A binder for this site on a DUF306 domain-containing protein from unclassified Acidobacteriota faces a chemically mixed surface. Its strands and loops set positively charged lysines among small polar side chains, prolines and a few other nonpolar residues, and any polar group that the binder covers gives up contact with water. None of the binders described here has been made or assayed, so all structures and binding effects are predictions.

Target sequence: MIERLGLLSMLLLAPLVAPARAADVTGTWRVTISRADGTITGKASLKQTGDKVTGWVGPSENDPIPVTGILKGNKLTLKTSPQPGRTVAFDKCDVTVNGDKMVGTIDSDKGKIEFVRSTP

Starting minibinder, 94 residues: MSLKEKVKEKIKKLAKEKMGVEFVKEKENYMYFKEKGEDKYFEVDLEDEDMFTLYFEGYIVAAFYLDKEEEKLTMIPLYLVDGKMVEEEYEEKL

Backbone model:
Amino acid sequence: MIERLGLLSMLLLAPLVAPARAADVTGTWRVTISRADGTITGKASLKQTGDKVTGWVGPSENDPIPVTGILKGNKLTLKTSPQPGRTVAFDKCDVTVNGDKMVGTIDSDKGKIEFVRSTP
Amino acid sequence: MSLKEKVKEKIKKLAKEKMGVEFVKEKENYMYFKEKGEDKYFEVDLEDEDMFTLYFEGYIVAAFYLDKEEEKLTMIPLYLVDGKMVEEEYEEKL
């Protein structure tokens, strides 16, 4: 009986209760952008280090447009870095991260954007 | 010196050391920089508290990240070599 009290302390160690989760956006994503003039699809590859997010978006991995951003809680802000002679679909997006999906707006609500995590 | 002023001083240092641009003036929420002998500005957008983007002619060429808890500023250049993002990162303690 009394020896089991120490084992109950091990149940308290069941802090296997996961800590509060920060979002994790590292990985590859399929991107869908919906504007008044149509829908655009593409890909993204993001790398998260702390709150910092870097990577690229574009039609494919062979045509990358660099991005930089910051993740605060489950809110991700990304800014694109256009390249000379290239048109980018958005300058800035703000999305809410929910697991394998990120949904939000581009360019101060001038369109919608969705990221769906892709399998390699 | 306040945290905000420390951040600005480190932005000036990093911009000079890593991009070769000198601080000229601050107006509204922007810091303006120039290369010596050039007439076009680089601009740092100070609107956000934790990320400050460095622009040239509308292009983002670097981002600065403030970590308040570690009291450091990290600069990440935003450019491609052979179609791939370079992985360079420079830190300054505040």
């Amino acid at each position: 009986m009394i020896e089991r009290l120490g084992l109950l302390s091990m149940l308290l160690l069941a802090p296997l209760v996961a800590p509060a989760r920060a979002a994790d956006v590292t990985g590859t994503w399929r991107v869908t952008i919906s504007r008044a003039d149509g829908t655009i699809t593409g890909k993204a590859s993001l790398k998260q280090t702390g709150d910092k997010v870097t990577g690229w978006v574009g039609p494919s991995e062979n045509d990358p447009i660099p991005v930089t951003g910051i993740l605060k809680g489950n809110k991700l802000t990304l800014k694109t870095s256009p390249q000379p002679g290239r048109t980018v679909a958005f300058d800035k997006c703000d999305v809410t991260v929910n697991g394998d999906k990120m949904v939000g707006t581009i360019d101060s609500d001038k369109g919608k954007i969705e990221f769906v995590r892709s399998t390699p | 010196m306040s945290l905000k002023e420390k951040v600005k001083e480190k932005i000036k240092k990093l911009a000079k050391e890593k991009m070769g641009v000198e601080f000229v003036k601050e107006k509204e929420n922007y810091m303006y920089f120039k290369e010596k002998g050039e007439d076009k500005y680089f601009e740092v957008d100070l609107e956000d508290e934790d990320m400050f983007t460095l622009y040239f002619e509308g292009y983002i060429v670097a981002a600065f990240y403030l970590d308040k808890e570690e009291e450091k500023l990290t600069m990440i250049p935003l450019y491609l070599v052979d179609g791939k993002m370079v992985e360079e990162e420079y830190e300054e303690k505040l």

The starting binder meets the target mainly through strands 4 to 7. Binder M51, A63, Y65, I76 and L78 lie against the target strands that carry K52, T54, P66 to I70, and K79. Binder Y59 and I60 reach the target loop around S81, while binder D50 and E87 form salt bridges with target K72 and K47, respectively. This design is the first running best.

Round 1 changes I to V at position 60, on binder strand 5, and is predicted to weaken binding. I60 rests against target K79 and S81, with a backbone hydrogen bond to S81. Valine is a carbon shorter and may fit this spot less well, but the variant cannot be placed reliably on the target. The starting design stays.

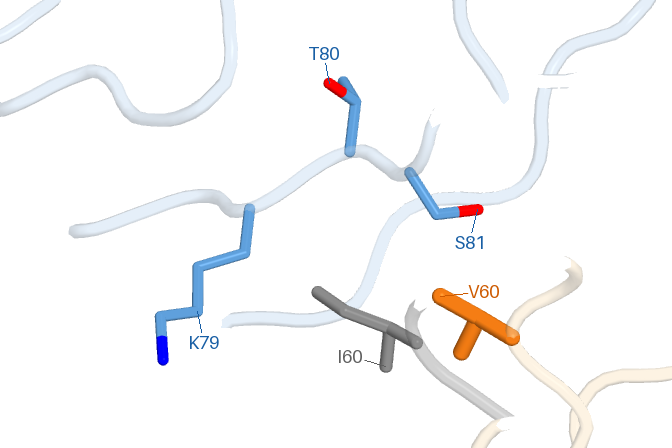
I to V at position 60 beside target K79, T80 and S81, with the old side chain in gray, the new one in orange and target residues in blue. Throughout, dashed lines are the polar contacts of just the one model drawn; the discussion ignores those that don't recur across predictions.

Round 2, T to I at position 53, leaves predicted affinity about the same. On strand 4, the threonine hydrogen bond to target K79 gives way to glancing contact with target T68 and K79. That bond appears dispensable, but the replacement brings no gain and is not kept.

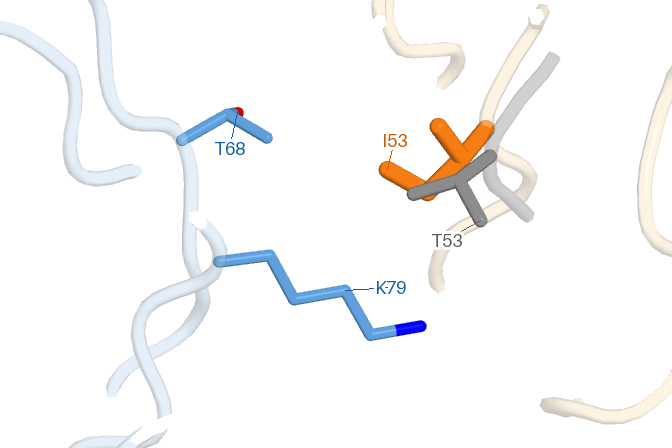
T to I at position 53, with target T68 and K79.

Round 3 combines M to D at position 51, F to D at position 52 and M to F at position 85, and the calculation disfavors it. On strand 4, M51 lies across target G69, I70 and K79, while F52 has no lasting target contact; M85, on strand 7, meets target P66. The variant has no dependable binding geometry and is dropped. The aspartates may cost nonpolar contact or unsettle the strand, though their effects cannot be separated.

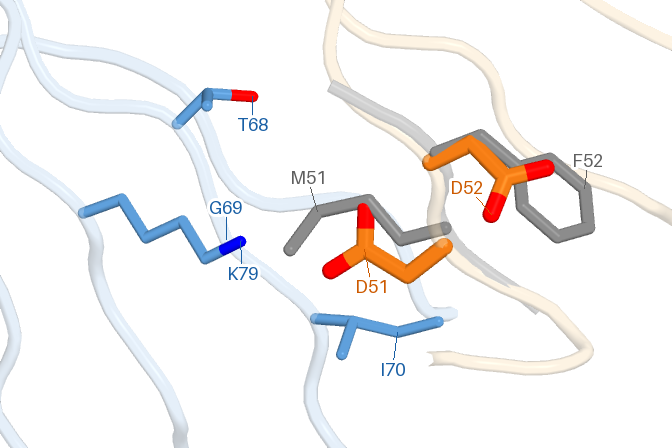
M to D at position 51 and F to D at position 52, overlaid on the earlier design's pose, with target T68, G69, I70 and K79.

In round 4, D to Q at position 50, A to M at position 63 and Y to Q at position 65 are together predicted to destabilize the complex. Neutral glutamine cannot keep the salt bridge from loop residue D50 to target K72. On strand 5, methionine adds bulk where A63 meets target T68, and Y65, which touches target K52 and hydrogen bonds to T68 and the G69 backbone, is lost. Any of these could matter, since the variant's placement is uncertain. None is retained.

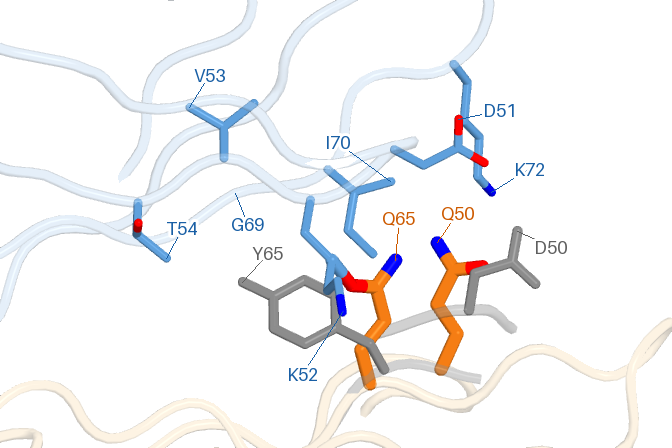
Y to Q at position 65 and D to Q at position 50, with target residues including K52, G69, I70 and K72.

Round 5 pairs D to E at position 39 with M to F at position 85, and predicted binding is essentially unchanged. Position 39 sits in a loop that does not engage the target. The phenylalanine keeps the contact with target P66 and adds G55 and P64, yet the wider footprint yields no net benefit, so the starting design remains.

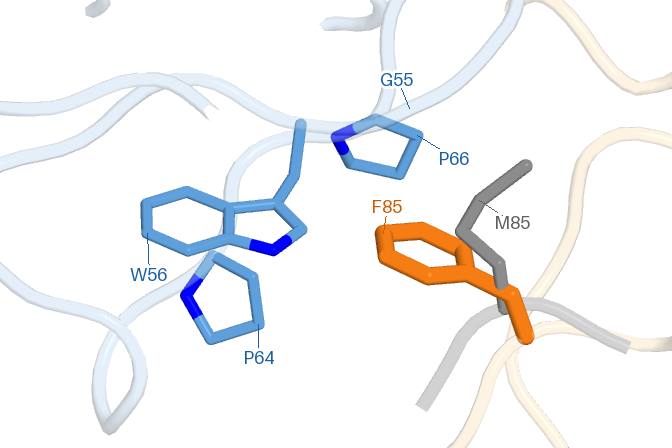
M to F at position 85, with target G55, W56, P64 and P66.

Round 6 pairs L to I at position 80 with M to F at position 85, and predicted affinity is higher. Position 80, on strand 6, releases target P66, while F85 covers target G55, W56 and P66; binder I60 also gains target T80. Since F85 brings no gain in round 5, the isoleucine may help on its own or let the ring settle better on this nonpolar patch. The variant becomes the running best.

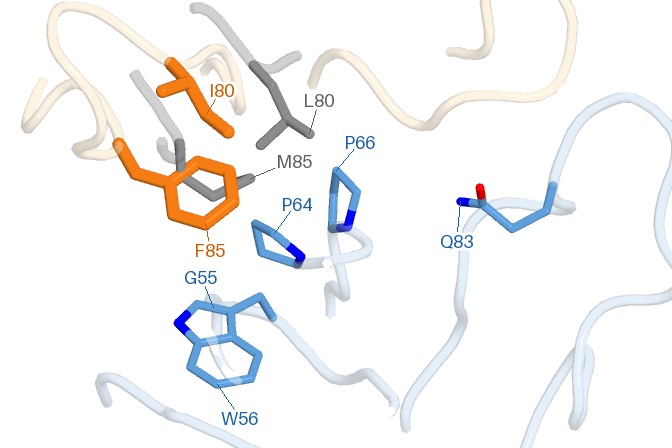
M to F at position 85 and L to I at position 80, with target G55, W56, P64, P66 and Q83.

Round 7 introduces Y to K at position 55, Y to F at position 59 and E to K at position 87, which are predicted to weaken binding greatly. In the running best, Y55 skims target K79, T80 and P82, Y59 touches target S81 and Q83, and E87 pairs with target K47. No trustworthy arrangement emerges for the variant, which is discarded. Repulsion between the new lysines and those of the target is a plausible cause.

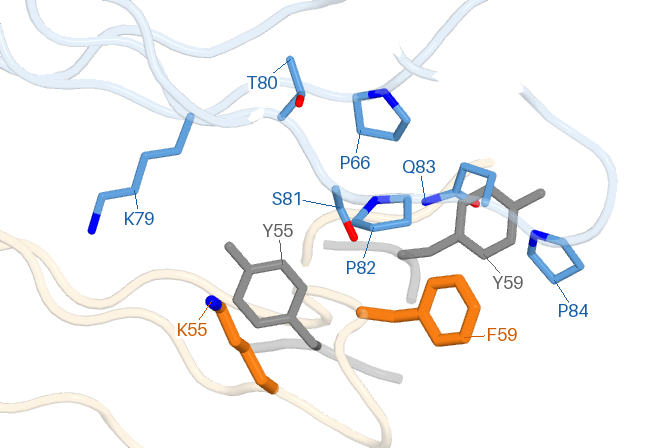
Y to F at position 59 and Y to K at position 55, with target P66 and K79 to P84.

In round 8, Y to F at position 65 makes little difference to predicted affinity. In the running best, Y65 touches target K52 and I70 and hydrogen bonds to the backbone of V53 and G69. Phenylalanine keeps only the K52 contact, and binder T53 and I60 lose contact with target K79. The hydroxyl's bonds may only just repay its removal from water. Tyrosine stays.

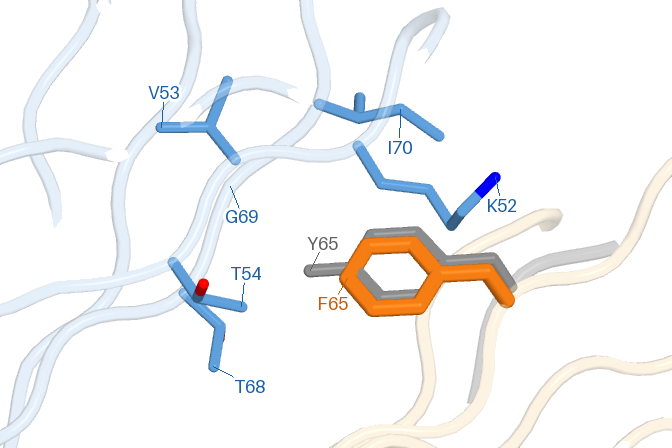
Y to F at position 65, with target K52 to T54 and T68 to I70.

Round 9 changes E to D at position 92 and is predicted to stabilize the complex. Neither acid engages the target from this strand 7 position, so direct contact does not explain the result. Elsewhere, binder I80 reaches target P64 and binder E87 gains a hydrogen bond to target T54, while binder D48 loses its salt bridge to target K92 and binder T53 its contact with target K79. D92 is carried forward.

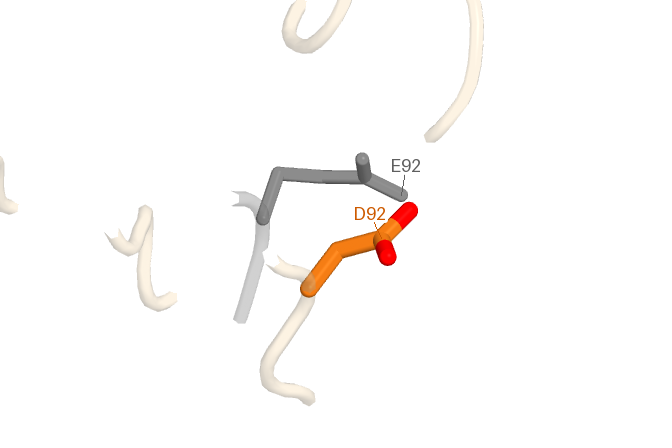
E to D at position 92, with no target residue near enough to draw.

Round 10, E to H at position 89, lowers predicted affinity. On strand 7, E89 only brushes target T49 and K52, whereas histidine settles against T49, and the bridge from binder D48 to target K92 returns. Losing a negative charge near a target lysine may outweigh these added contacts. E89 is retained.

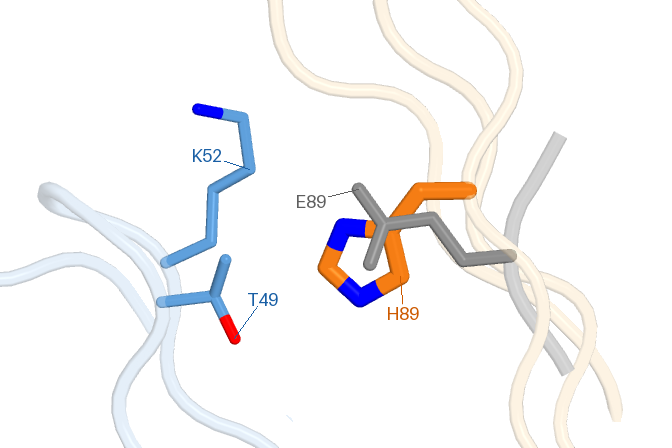
E to H at position 89, with target T49 and K52.

Round 11 combines D to E at position 39, I to P at position 60 and P to I at position 77, and the calculation favors it. Only position 60 steadily touches the target, exchanging K79 for P66 while keeping T80. Binder D48, M51 and T53 gain contacts with target K92, I70 and T68, respectively, while binder Y59 and L78 lose target Q83 and P66. Proline restricts the backbone, and isoleucine may suit strand 6 better than proline does, but no replacement can be credited alone. All three enter the running best.

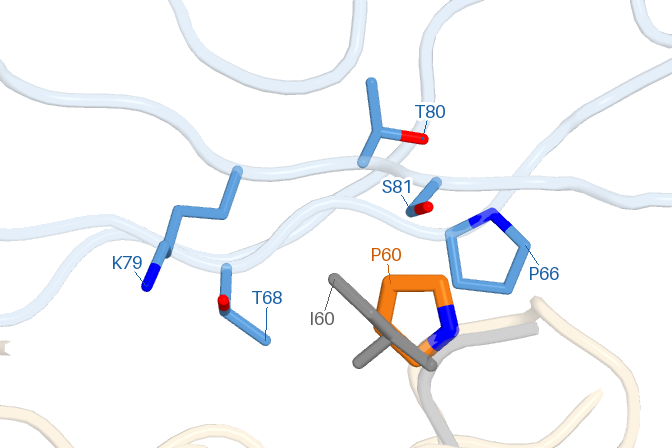
I to P at position 60, with target P66, T68, K79, T80 and S81.

With E to D at position 57 in round 12, predicted binding holds steady. The shorter loop residue gives up a faint contact with target Q83 that apparently contributes little. The replacement is not adopted.

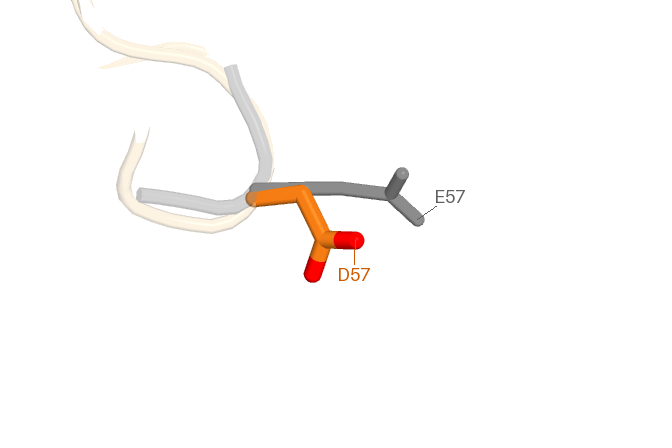
E to D at position 57, with no target residue within drawing range.

Round 13 makes A to L at position 15 and F to M at position 85, with no appreciable effect on predicted affinity. Position 15, in helix 1, is outside the interface. Methionine keeps target G55 and P66 but loses W56, which suggests, as in round 5, that the ring is not essential. The running best keeps A15 and F85.

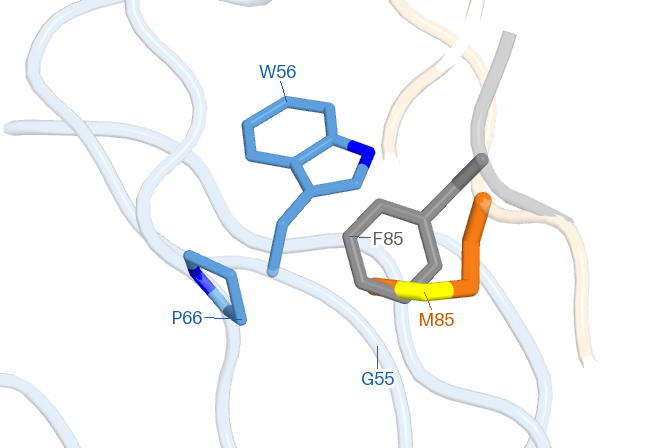
F to M at position 85, with target G55, W56 and P66.

In round 14, Y to E at position 59, E to D at position 87 and E to P at position 89 give much lower predicted affinity. D87 preserves the bonds to target K47 and T54. Position 59, however, shifts from target I65 to P66, P89 makes no lasting contact, and binder T53 and P60 lose target T68 and T80. A charge beside nonpolar residues or a proline disrupting strand 7 could be responsible. The set is rejected.

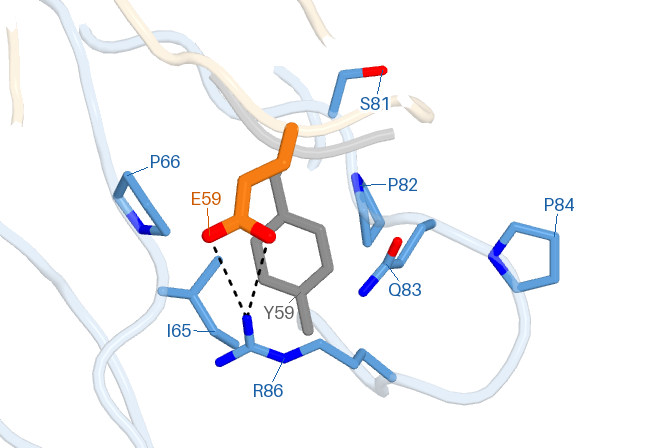
Y to E at position 59, with target I65, P66, S81 to P84 and R86.

Round 15, A to H at position 62, is strongly disfavored by the calculation. On strand 5, alanine grazes target T68, while histidine finds no steady partner. Binder T53, P60 and L78 gain contacts, but salt bridges disappear from binder D45 to target K79 and from binder D48 to target K79 and K92. The larger side chain may shift how the sheet sits, pulling those acids away. A62 stays.

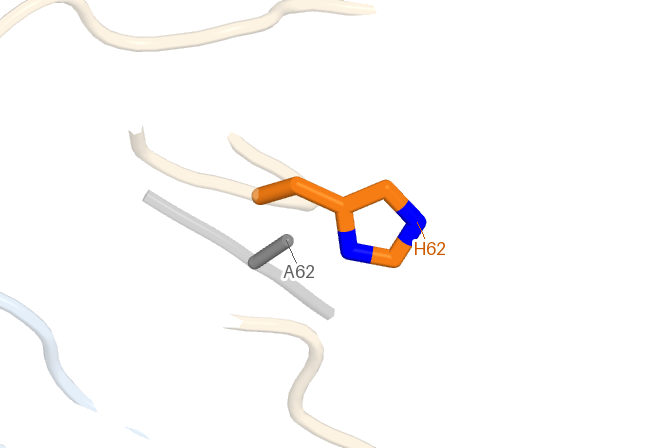
A to H at position 62, with no target residue close enough to show.

Round 16 brings G to N at position 37, Y to F at position 55 and G to N at position 58, and predicted affinity scarcely moves. N37 stays off the interface, F55 meets target S81, and loop residue N58 makes backbone hydrogen bonds to target S81 and Q83. Binder E47 also pairs with target K79. The cost of replacing flexible loop glycines may offset these additions, and the running best is unchanged.

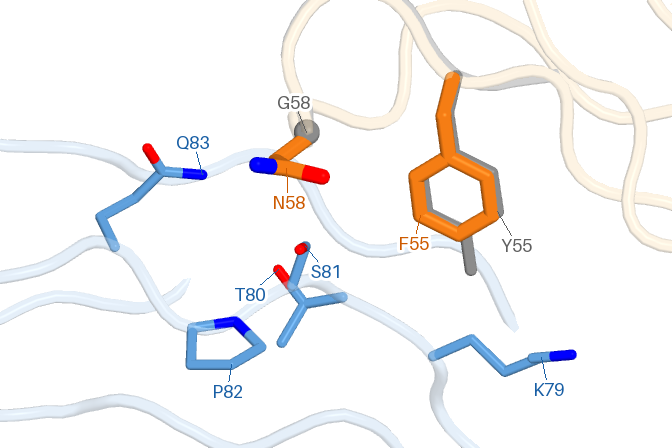
G to N at position 58 and Y to F at position 55, with target K79 to Q83.

Round 17 changes A to Y at position 63 and is predicted to destabilize the complex severely. Tyrosine keeps target T68 and reaches S81, and binder P60, Y65 and L78 gain contacts. However, binder M51 loses target T68, and binder D45 and D48 lose their bridges to target K79 and K92, respectively. As at position 62, added bulk seems to displace neighboring interactions. Alanine is kept.

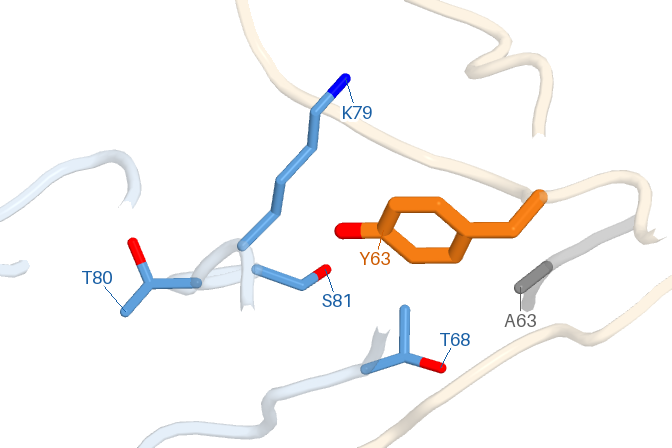
A to Y at position 63, with target T68, K79, T80 and S81.

Round 18, V to N at position 86, is predicted to strengthen binding. Neither side chain on strand 7 holds a contact with the target, but binder Y59 regains target Q83 and binder L78 regains target P66. The effect is presumably indirect, by a route that the contacts do not reveal. N86 is carried forward.

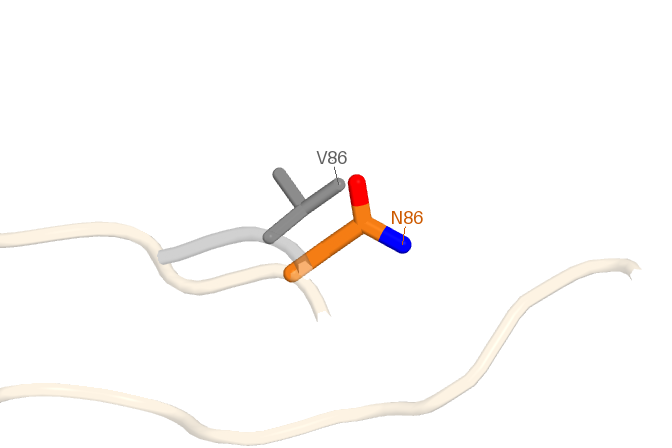
V to N at position 86, with no target residue near enough to appear.

The round 18 design is the best overall, with a confidently modelled interface and much higher predicted affinity than the start. It carries D to E at position 39, I to P at position 60, P to I at position 77, L to I at position 80, M to F at position 85, V to N at position 86 and E to D at position 92.

Final sequence: MSLKEKVKEKIKKLAKEKMGVEFVKEKENYMYFKEKGEEKYFEVDLEDEDMFTLYFEGYPVAAFYLDKEEEKLTMIILYIVDGKFNEEEYEDKL

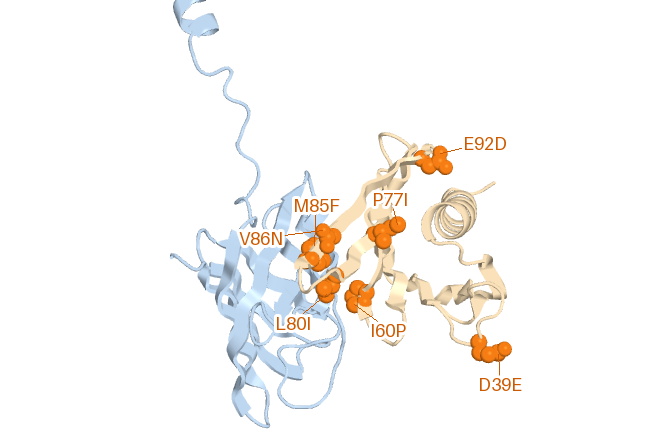
The whole final complex, with the target in pale blue, the binder in pale orange and side chains that differ from the start as orange spheres.

Against this target, the predictions favor a largely nonpolar sheet bordered by acids. Binder M51, T53, A63 and Y65 cover target T68 to I70, and binder I76, L78, I80 and F85 extend the surface over target K52, T54 to W56, P64 and P66. Binder Y59 and P60 lie between target I65, P66 and the loop from T80 to Q83. Around them, binder D45, D48, D50 and E87 supply negative charge for target K79, K92, K72 and K47. The calculation tolerates threonine or isoleucine at binder position 53, tyrosine or phenylalanine at 65, and methionine or phenylalanine at 85, and it prefers N86 and D92 although neither steadily touches the target.

The predictions argue most clearly against bulky side chains at binder positions 62 and 63, where alanine is favored, and they prefer glutamate to histidine at 89. Combined replacements also suggest avoiding lysines that face the target's lysines, and acids in place of binder M51, F52 or Y59. Added contacts alone do not ensure higher predicted affinity, particularly when they come at the expense of the surrounding salt bridges.